User: A tyrosine in a loop of peptide deformylase 1 from Bacillales lies where several parts of a minibinder meet the enzyme. How do replacements in the binder affect this interface?

The target is: MAVKKVVTHPAEVLETPAETVTVFDKKLKKLLDDMYDTMLEMDGVGLAAPQIGILKRAAVVEIGDDRGRIDLVNPEILEKSGEQTGIEGCLSFPNVYGDVTRADYVKVRAFNRQGKPFILEARGFLARAVQHEMDHLDGVLFTSKISKYYTEDELADMEG

The starting binder is: SMSLRKILVRAFERIMKRRGEEISPAQLRAALFNPGETISQLSPEEREEFKKELKELLKEERQ

Predicted starting complex, target first:
């Protein structure tokens, strides 16, 4: 298990769509564990494989609720509804915060590390985190979805 | 110079110290992804203290 270097913008790998995972083996399990260790070391709630330079459709999310760590291999949104607008940051953009509108609810089909399918239904904070990480897998950066960038002074005056 | 993310870490840590609590790793991670959510959960007094701390940290960094 190893902490990897997080890729920061600008980098081509962050804007390149990742490839579908077709082999569910020990290398995939190690990748997911390394991503989880890296996410924790960098104080993130999620990490996508492109953020450590790996173009595979794999992400990890853990927001600190009772669901614990969620491995998302080949995730696909099946349904989404509602809206939420709120500030987001990203490990690959340490100086950028901005408002992003996401669906409030998502239903996601993904595969676990053994290649077994599962359904995740997420709302609110978890839905925001899952959508953020899934965008990385499509080479879509959250900055393309920011409606309002926060200056340092605006962050200092933020009400929530 | 410190990144904005690191400045936010310091500000949140200072507020939690004043509560007499340690920030849990999960709380810090959530706050750094969506600081608005965490700020909305602070008391009015804590929000004012957070604003002061963040402004002071930003001012120090500009020097």
């Amino acid at each position: 298990m190893a902490v990897k270097k997080v890729v920061t913008h600008p980098a081509e790998v962050l804007e390149t769509p990742a490839e579908t995972v077709t082999v569910f083996d020990k290398k995939l399990k190690k990748l997911l564990d390394d991503m989880y260790d890296t996410m924790l070391e960098m104080d993130g709630v999620g990490l996508a494989a492109p953020q450590i330079g790996i173009l595979k459709r794999a992400a990890v999310v853990e927001i600190g609720d009772d669901r614990g760590r969620i491995d998302l291999v080949n995730p696909e949104i099946l349904e989404k509804s509602g809206e939420q607008t709120g500030i987001e940051g990203c490990l690959s953009f340490p100086n950028v915060y901005g408002d992003v509108t996401r669906a409030d609810y998502v239903k996601v089909r993904a595969f676990n590390r053994q290649g077994k399918p599962f359904i995740l239904e997420a709302r609110g904070f978890l839905a925001r985190a899952v959508q953020h990480e899934m965008d990385h897998l499509d080479g879509v950066l959250f900055t393309s979805k920011i409606s309002k960038y926060y200056t340092e002074d605006e962050l200092a005056d933020m009400e929530g | 110079s410190m990144s904005l993310r690191k400045i936010l870490v310091r500000a949140f840590e200072r507020i939690m110290k004043r509560r007499g609590e340690e920030i849990s790793p999960a709380q810090l991670r959530a706050a750094l992804f969506n600081p608005g959510e965490t700020i909305s959960q602070l008391s009015p007094e804590e929000r004012e203290e957070f604003k002061k701390e963040l402004k002071e940290l930003l001012k120090e960094e500009r020097q």

Reply: That tyrosine is the target's Y97. Every structure and outcome here is computed, not measured. Each replacement is in the binder, and each variant is compared with the current lead, initially the starting design.

User: What happens with A30V and P35F?

Reply: The variant scores far below the start, with no reliable placement on the target. A30 in helix 2 touches the target's F125, and P35 in helix 3 nestles against the target's I87, Y97 and M158. Larger side chains may crowd either spot.

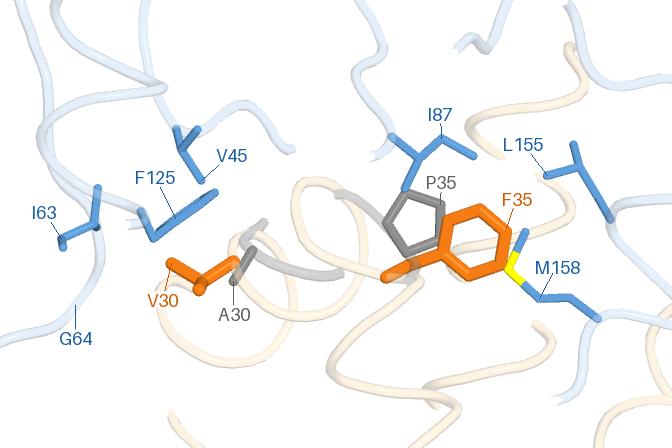
P35F and A30V near the target's I87, F125 and M158, with old side chains gray, new ones orange and target residues blue. The close-ups each come from a single predicted structure, whose polar contacts are dashed; some don't hold up in repeat predictions, and the text doesn't count them.

User: And R5S with L32D?

Reply: The modelled interaction gets much weaker, and the pose is uncertain. R5 in helix 1 hydrogen-bonds to the backbone of the target's M42 and D43, beyond serine's reach. L32 in helix 2 bonds through its backbone to the target's Y97, and aspartate there might be repelled by the target's D43.

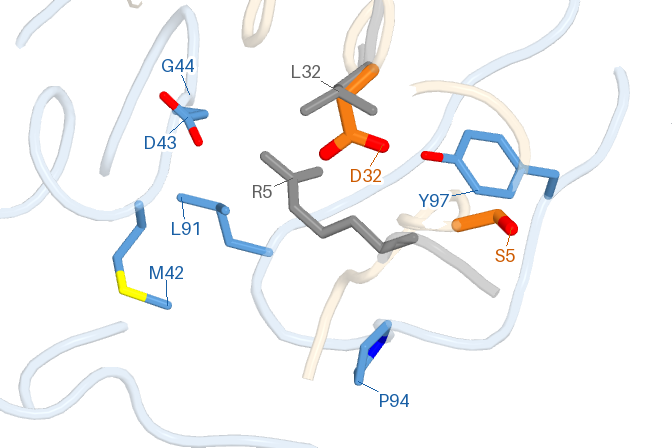
R5S and L32D laid onto the earlier pose, near the target's M42, D43 and Y97.

User: What about R29Q, G36A and R47F?

Reply: Together they are predicted to be very harmful, leaving no dependable pose. R29 in helix 2 forms a salt bridge with the target's E62, which neutral glutamine cannot keep. G36 and R47 only graze the target, so the lost charge is a plausible cause.

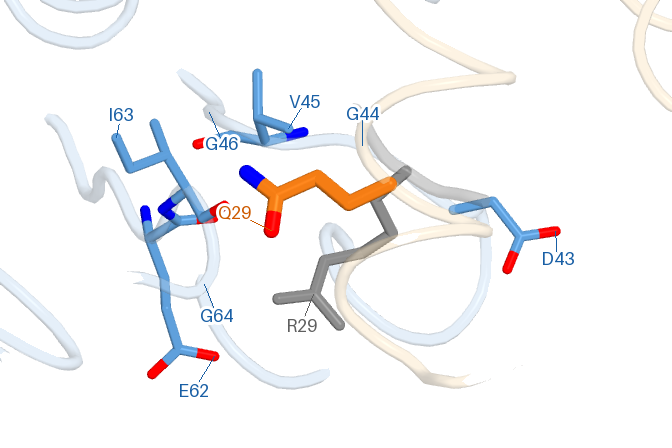
R29Q laid onto the earlier pose, near the target's D43, G44 and E62.

User: In helix 4, K55D and R62L?

Reply: This pair comes out far behind in the prediction, without a settled position. K55 pairs with the target's D157, and R62 with the target's E152 and D153. Reversing one charge and removing the other probably suits this acidic stretch poorly.

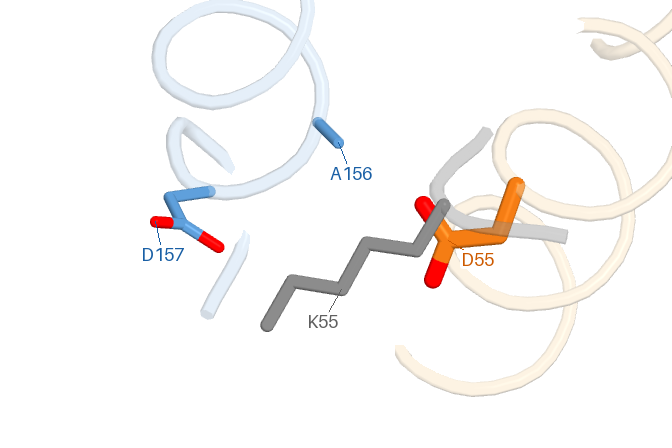
K55D beside the target's A156 and D157.

User: How about R5M, L32F and K51E?

Reply: They are computed to be strongly unfavorable, and the placement is unreliable. Methionine lacks R5's hydrogen-bonding group, phenylalanine adds bulk at 32, and K51E puts an acid where lysine pairs with the target's E159. Any of these could contribute.

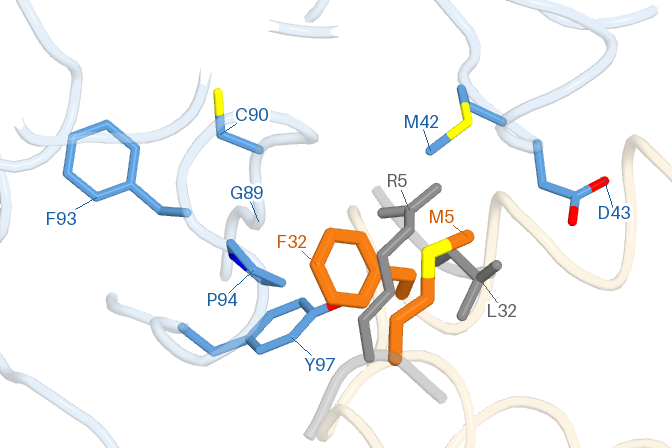
R5M and L32F laid onto the earlier pose, near the target's D43, P94 and Y97.

User: And F33L with N34Q?

Reply: The variant scores far below the lead and finds no clear pose. F33, ending helix 2, sits in a pocket of the target's V45, E88, F125, R128, A129 and H132, which leucine may fill poorly. Glutamine also lengthens the loop side chain lying against the target's I87 and F125.

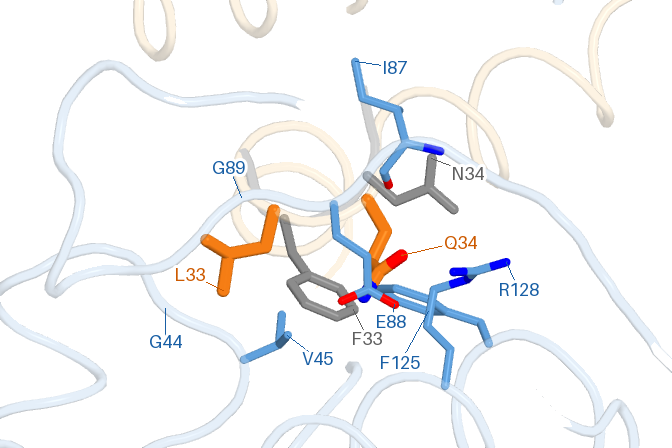
F33L and N34Q near the target's V45, I87 and F125.

User: What do R5K and L58T do?

Reply: They make the modelled interaction much weaker, with no trustworthy pose. Lysine keeps R5's charge but has fewer hydrogen-bond donors, and threonine shortens the helix 4 side chain resting on the target's E152. These contacts do not readily explain so large a drop.

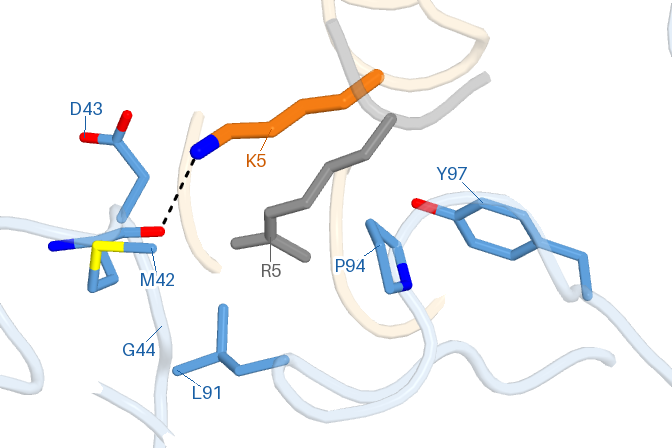
R5K near the target's M42, D43 and P94.

User: And R5G with N34S?

Reply: This variant comes out far ahead in the prediction and becomes the current lead. G5 gives up arginine's side-chain bonds and only brushes the target's P94 and Y97. S34 stays against the target's F125 and gains a hydrogen bond to the backbone of the target's I87, while R29 gains one to the backbone of the target's E62.

Arginine at 5 is thus dispensable here, so its lost bonds are a doubtful explanation for the earlier drops. Less bulk may let the binder settle better, though neither replacement can be credited alone.

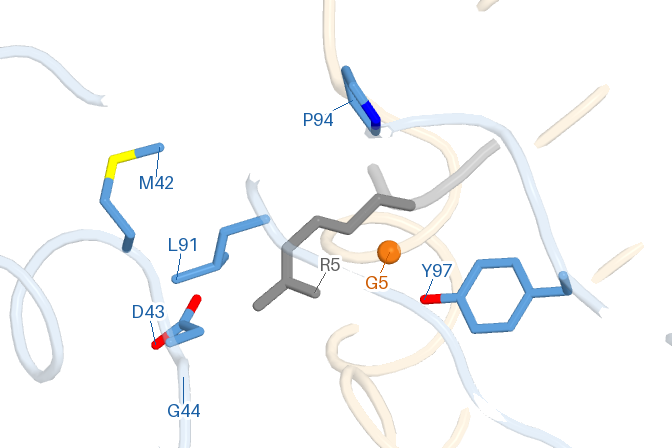
R5G near the target's D43, P94 and Y97.

User: What about F33W and L58T?

Reply: The pair is predicted to be very harmful, and the pose becomes uncertain. Tryptophan may be too large for F33's pocket, but L58T, which trims the contact with the target's E152, also appears in an earlier losing variant.

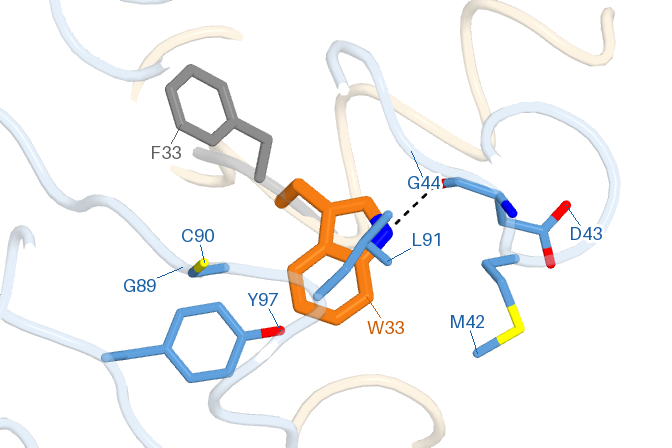
F33W near the target's G44, G89 and L91.

User: And L4R, L32Q and S34G?

Reply: They score far below the lead, with no convincing placement. L4 in helix 1 lies against the target's N95, Y97, E152 and L155, and L32 now touches the target's D43 and L91. Both trade hydrophobic surface for polar groups, while glycine removes the hydroxyl that can bond to the target's I87.

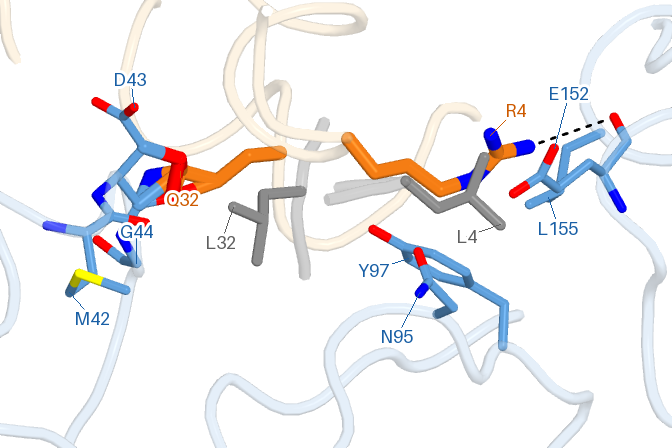
L4R and L32Q near the target's D43, N95 and Y97.

User: How do P35F and L58A fare?

Reply: The modelled interaction gets much weaker, and no stable pose emerges. Proline's compact ring may suit the space by the target's I87, Y97 and M158 better than phenylalanine. Alanine would also lose much of the contact with the target's E152.

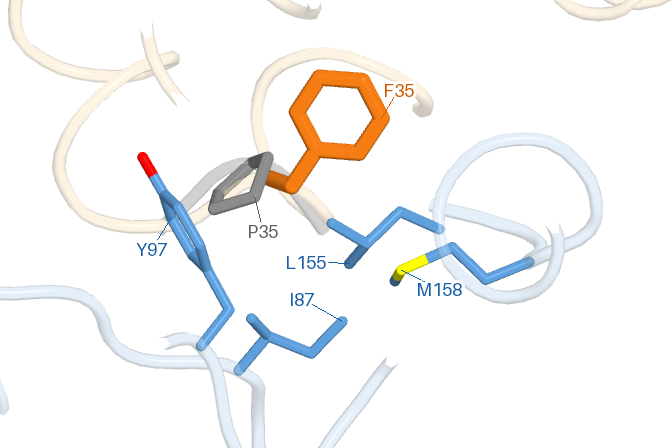
P35F among the target's I87, Y97 and M158.

User: What about G5M, F33Y and S34M?

Reply: The combination is computed to be highly unfavorable, with the binder's position unresolved. It restores bulk at 5, pushes a hydroxyl into F33's pocket, and removes the serine hydroxyl beside the target's I87. Their effects cannot be separated.

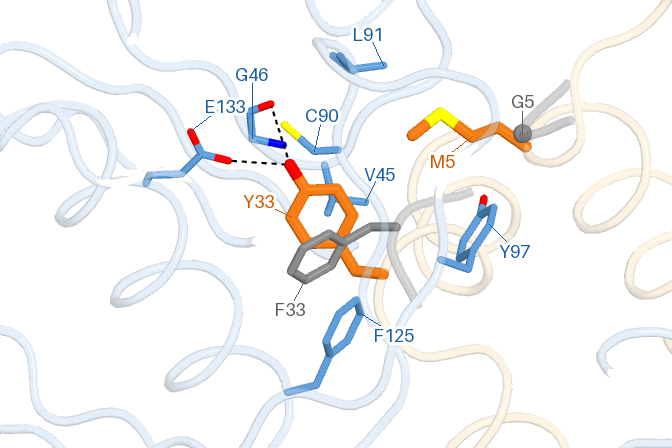
F33Y and G5M near the target's V45, Y97 and F125.

User: And L4Y with A26E?

Reply: These come out far behind in the prediction, lacking a reliable pose. Tyrosine may crowd L4's place by the target's N95 and Y97. A26 in helix 2 skims the target's I63 and G64, and glutamate would bring negative charge near the target's E62.

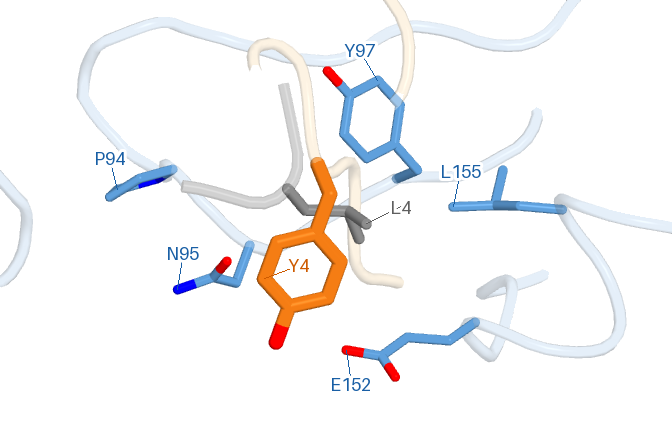
L4Y laid onto the earlier pose, near the target's N95, Y97 and L155.

User: What of A26V and F33E?

Reply: The variant scores far below the lead and cannot be placed with confidence. Valine enlarges a marginal contact with the target's I63 and G64. The likelier problem is glutamate replacing a ring enclosed by the target's V45, F125 and A129, since burying charge is costly.

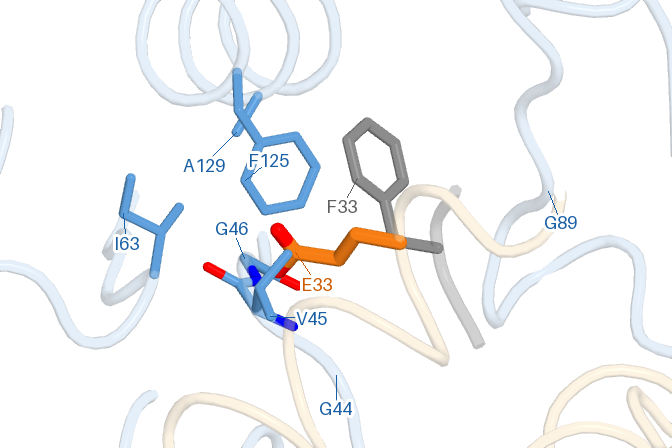
F33E laid onto the earlier pose, near the target's V45, F125 and A129.

User: And A30M with L32K?

Reply: The modelled interaction gets stronger, making this the current lead. M30 touches the target's F125 as alanine does, so that spot can take a longer side chain. K32 keeps leucine's contacts with the target's D43, L91 and Y97 and adds a hydrogen bond to the backbone of the target's M42. I39 also picks up contact with the target's E159.

Unlike aspartate, phenylalanine or glutamine, lysine offers a long stem with a positive tip, which may suit this acidic spot. M30 could share the credit.

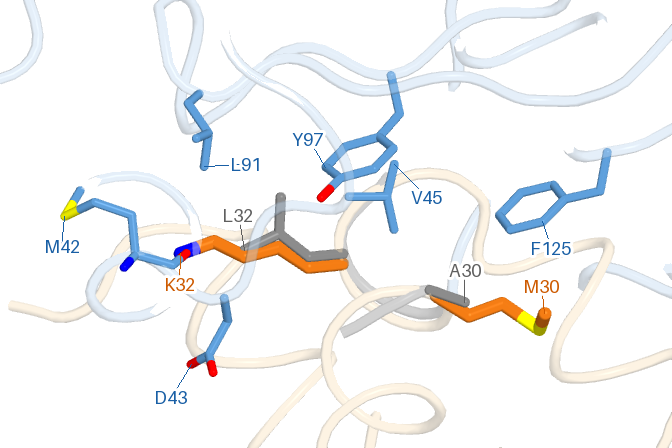
L32K and A30M near the target's M42, D43 and F125.

User: What about R29L and M30K?

Reply: They are predicted to be very harmful. L29 keeps contact with the target's D43 but loses L40, G44 and the salt bridge to E62. K30 still touches the target's F125, and G5 loses a backbone bond to the target's P94. Minor gains elsewhere do not compensate, and as with R29Q, losing arginine is the likely cause.

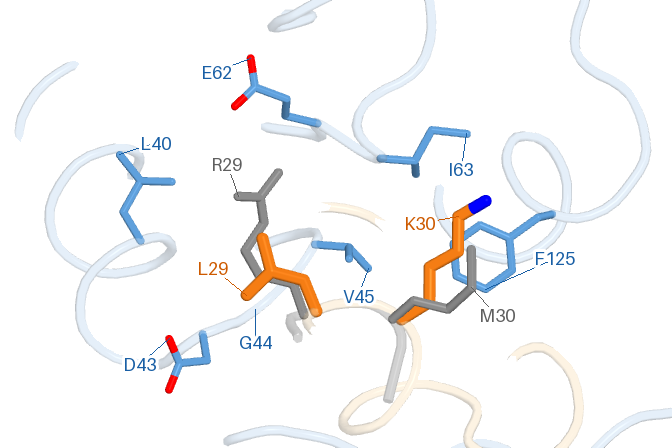
R29L and M30K near the target's D43, E62 and F125.

User: And A26K with R47Y?

Reply: This pair scores far below the lead. K26 does rest on the target's G64, and Y47 in helix 4 hydrogen-bonds to the backbone of the target's M158. However, I39's contact and K51's salt bridge with the target's E159 disappear, which may outweigh the additions.

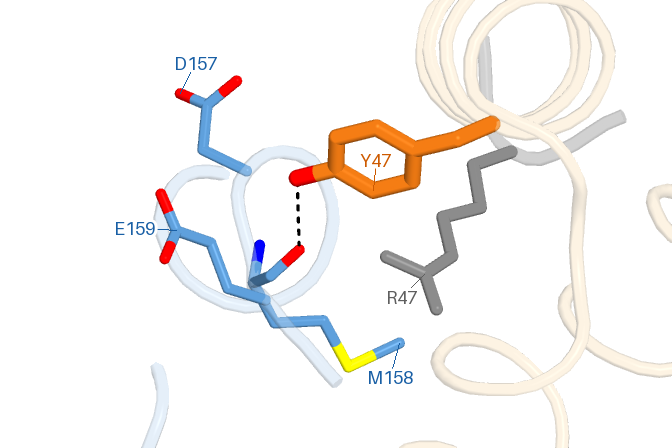
R47Y beside the target's D157, M158 and E159.

User: How about K6E, T38S and L54F?

Reply: They are computed to be favorable and give the new current lead. Positions 6 and 38 have no lasting target contact before or after. In helix 4, L54 touches the target's A156, and the broader F54 also reaches the target's L155, a plausible but unisolated source of the gain. K51 switches its salt bridge from the target's E159 to D157, while K55 loses its own and L4 leaves the target's L155.

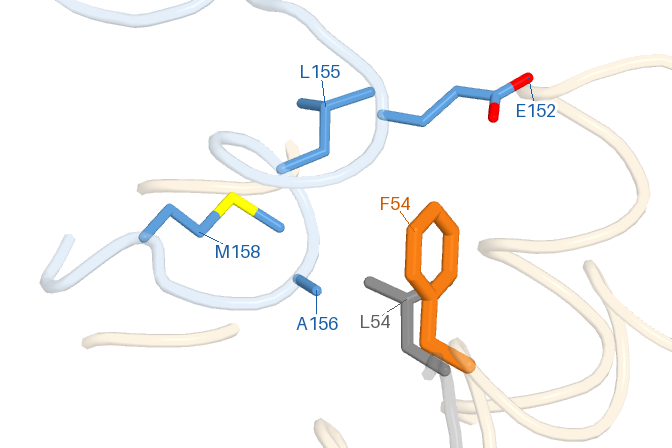
L54F near the target's L155, A156 and M158.

User: And F33V, P35L and K51A?

Reply: The variant comes out far behind in the prediction, with no credible pose. Valine probably underfills F33's pocket, leucine alters the fit against the target's I87 and Y97, and alanine cannot pair with the target's D157.

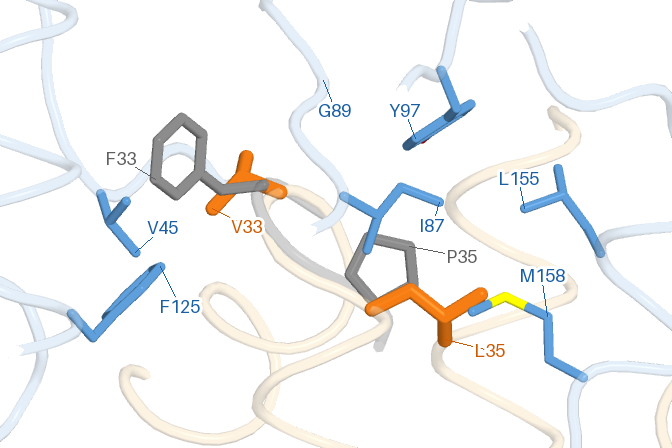
F33V and P35L near the target's V45, I87 and F125.

User: Which design is best overall?

Reply: The one carrying R5G, K6E, A30M, L32K, N34S, T38S and L54F. It scores far above the start and has a confidently predicted interface.

Its sequence is: SMSLGEILVRAFERIMKRRGEEISPAQLRMAKFSPGESISQLSPEEREEFKKEFKELLKEERQ

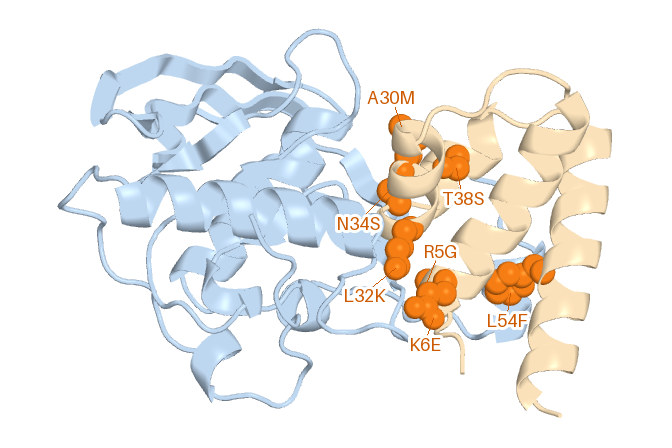
The final complex, with the target pale blue, the binder pale orange and side chains that differ from the start as orange spheres.

User: What does this target want from a binder?

Reply: The predictions favor phenylalanine at binder position 33, in the pocket by the target's V45, F125 and H132. Around it they favor arginine at 29 for the target's E62, methionine at 30 against F125, lysine at 32 for the M42 backbone, serine at 34 for the I87 backbone, and proline at 35 against Y97. In helix 1 they favor L4 and G5 beside the target's P94 to Y97. In helix 4 they favor hydrophobic F54 and L58, with positive K51 and R62 facing the target's D157 and E152.

They disfavor variants that replace F33, P35 or R29, enlarge position 26, shrink L58, or put acids opposite the target's acidic patches. Since every variant combines replacements, each single-position preference remains an inference.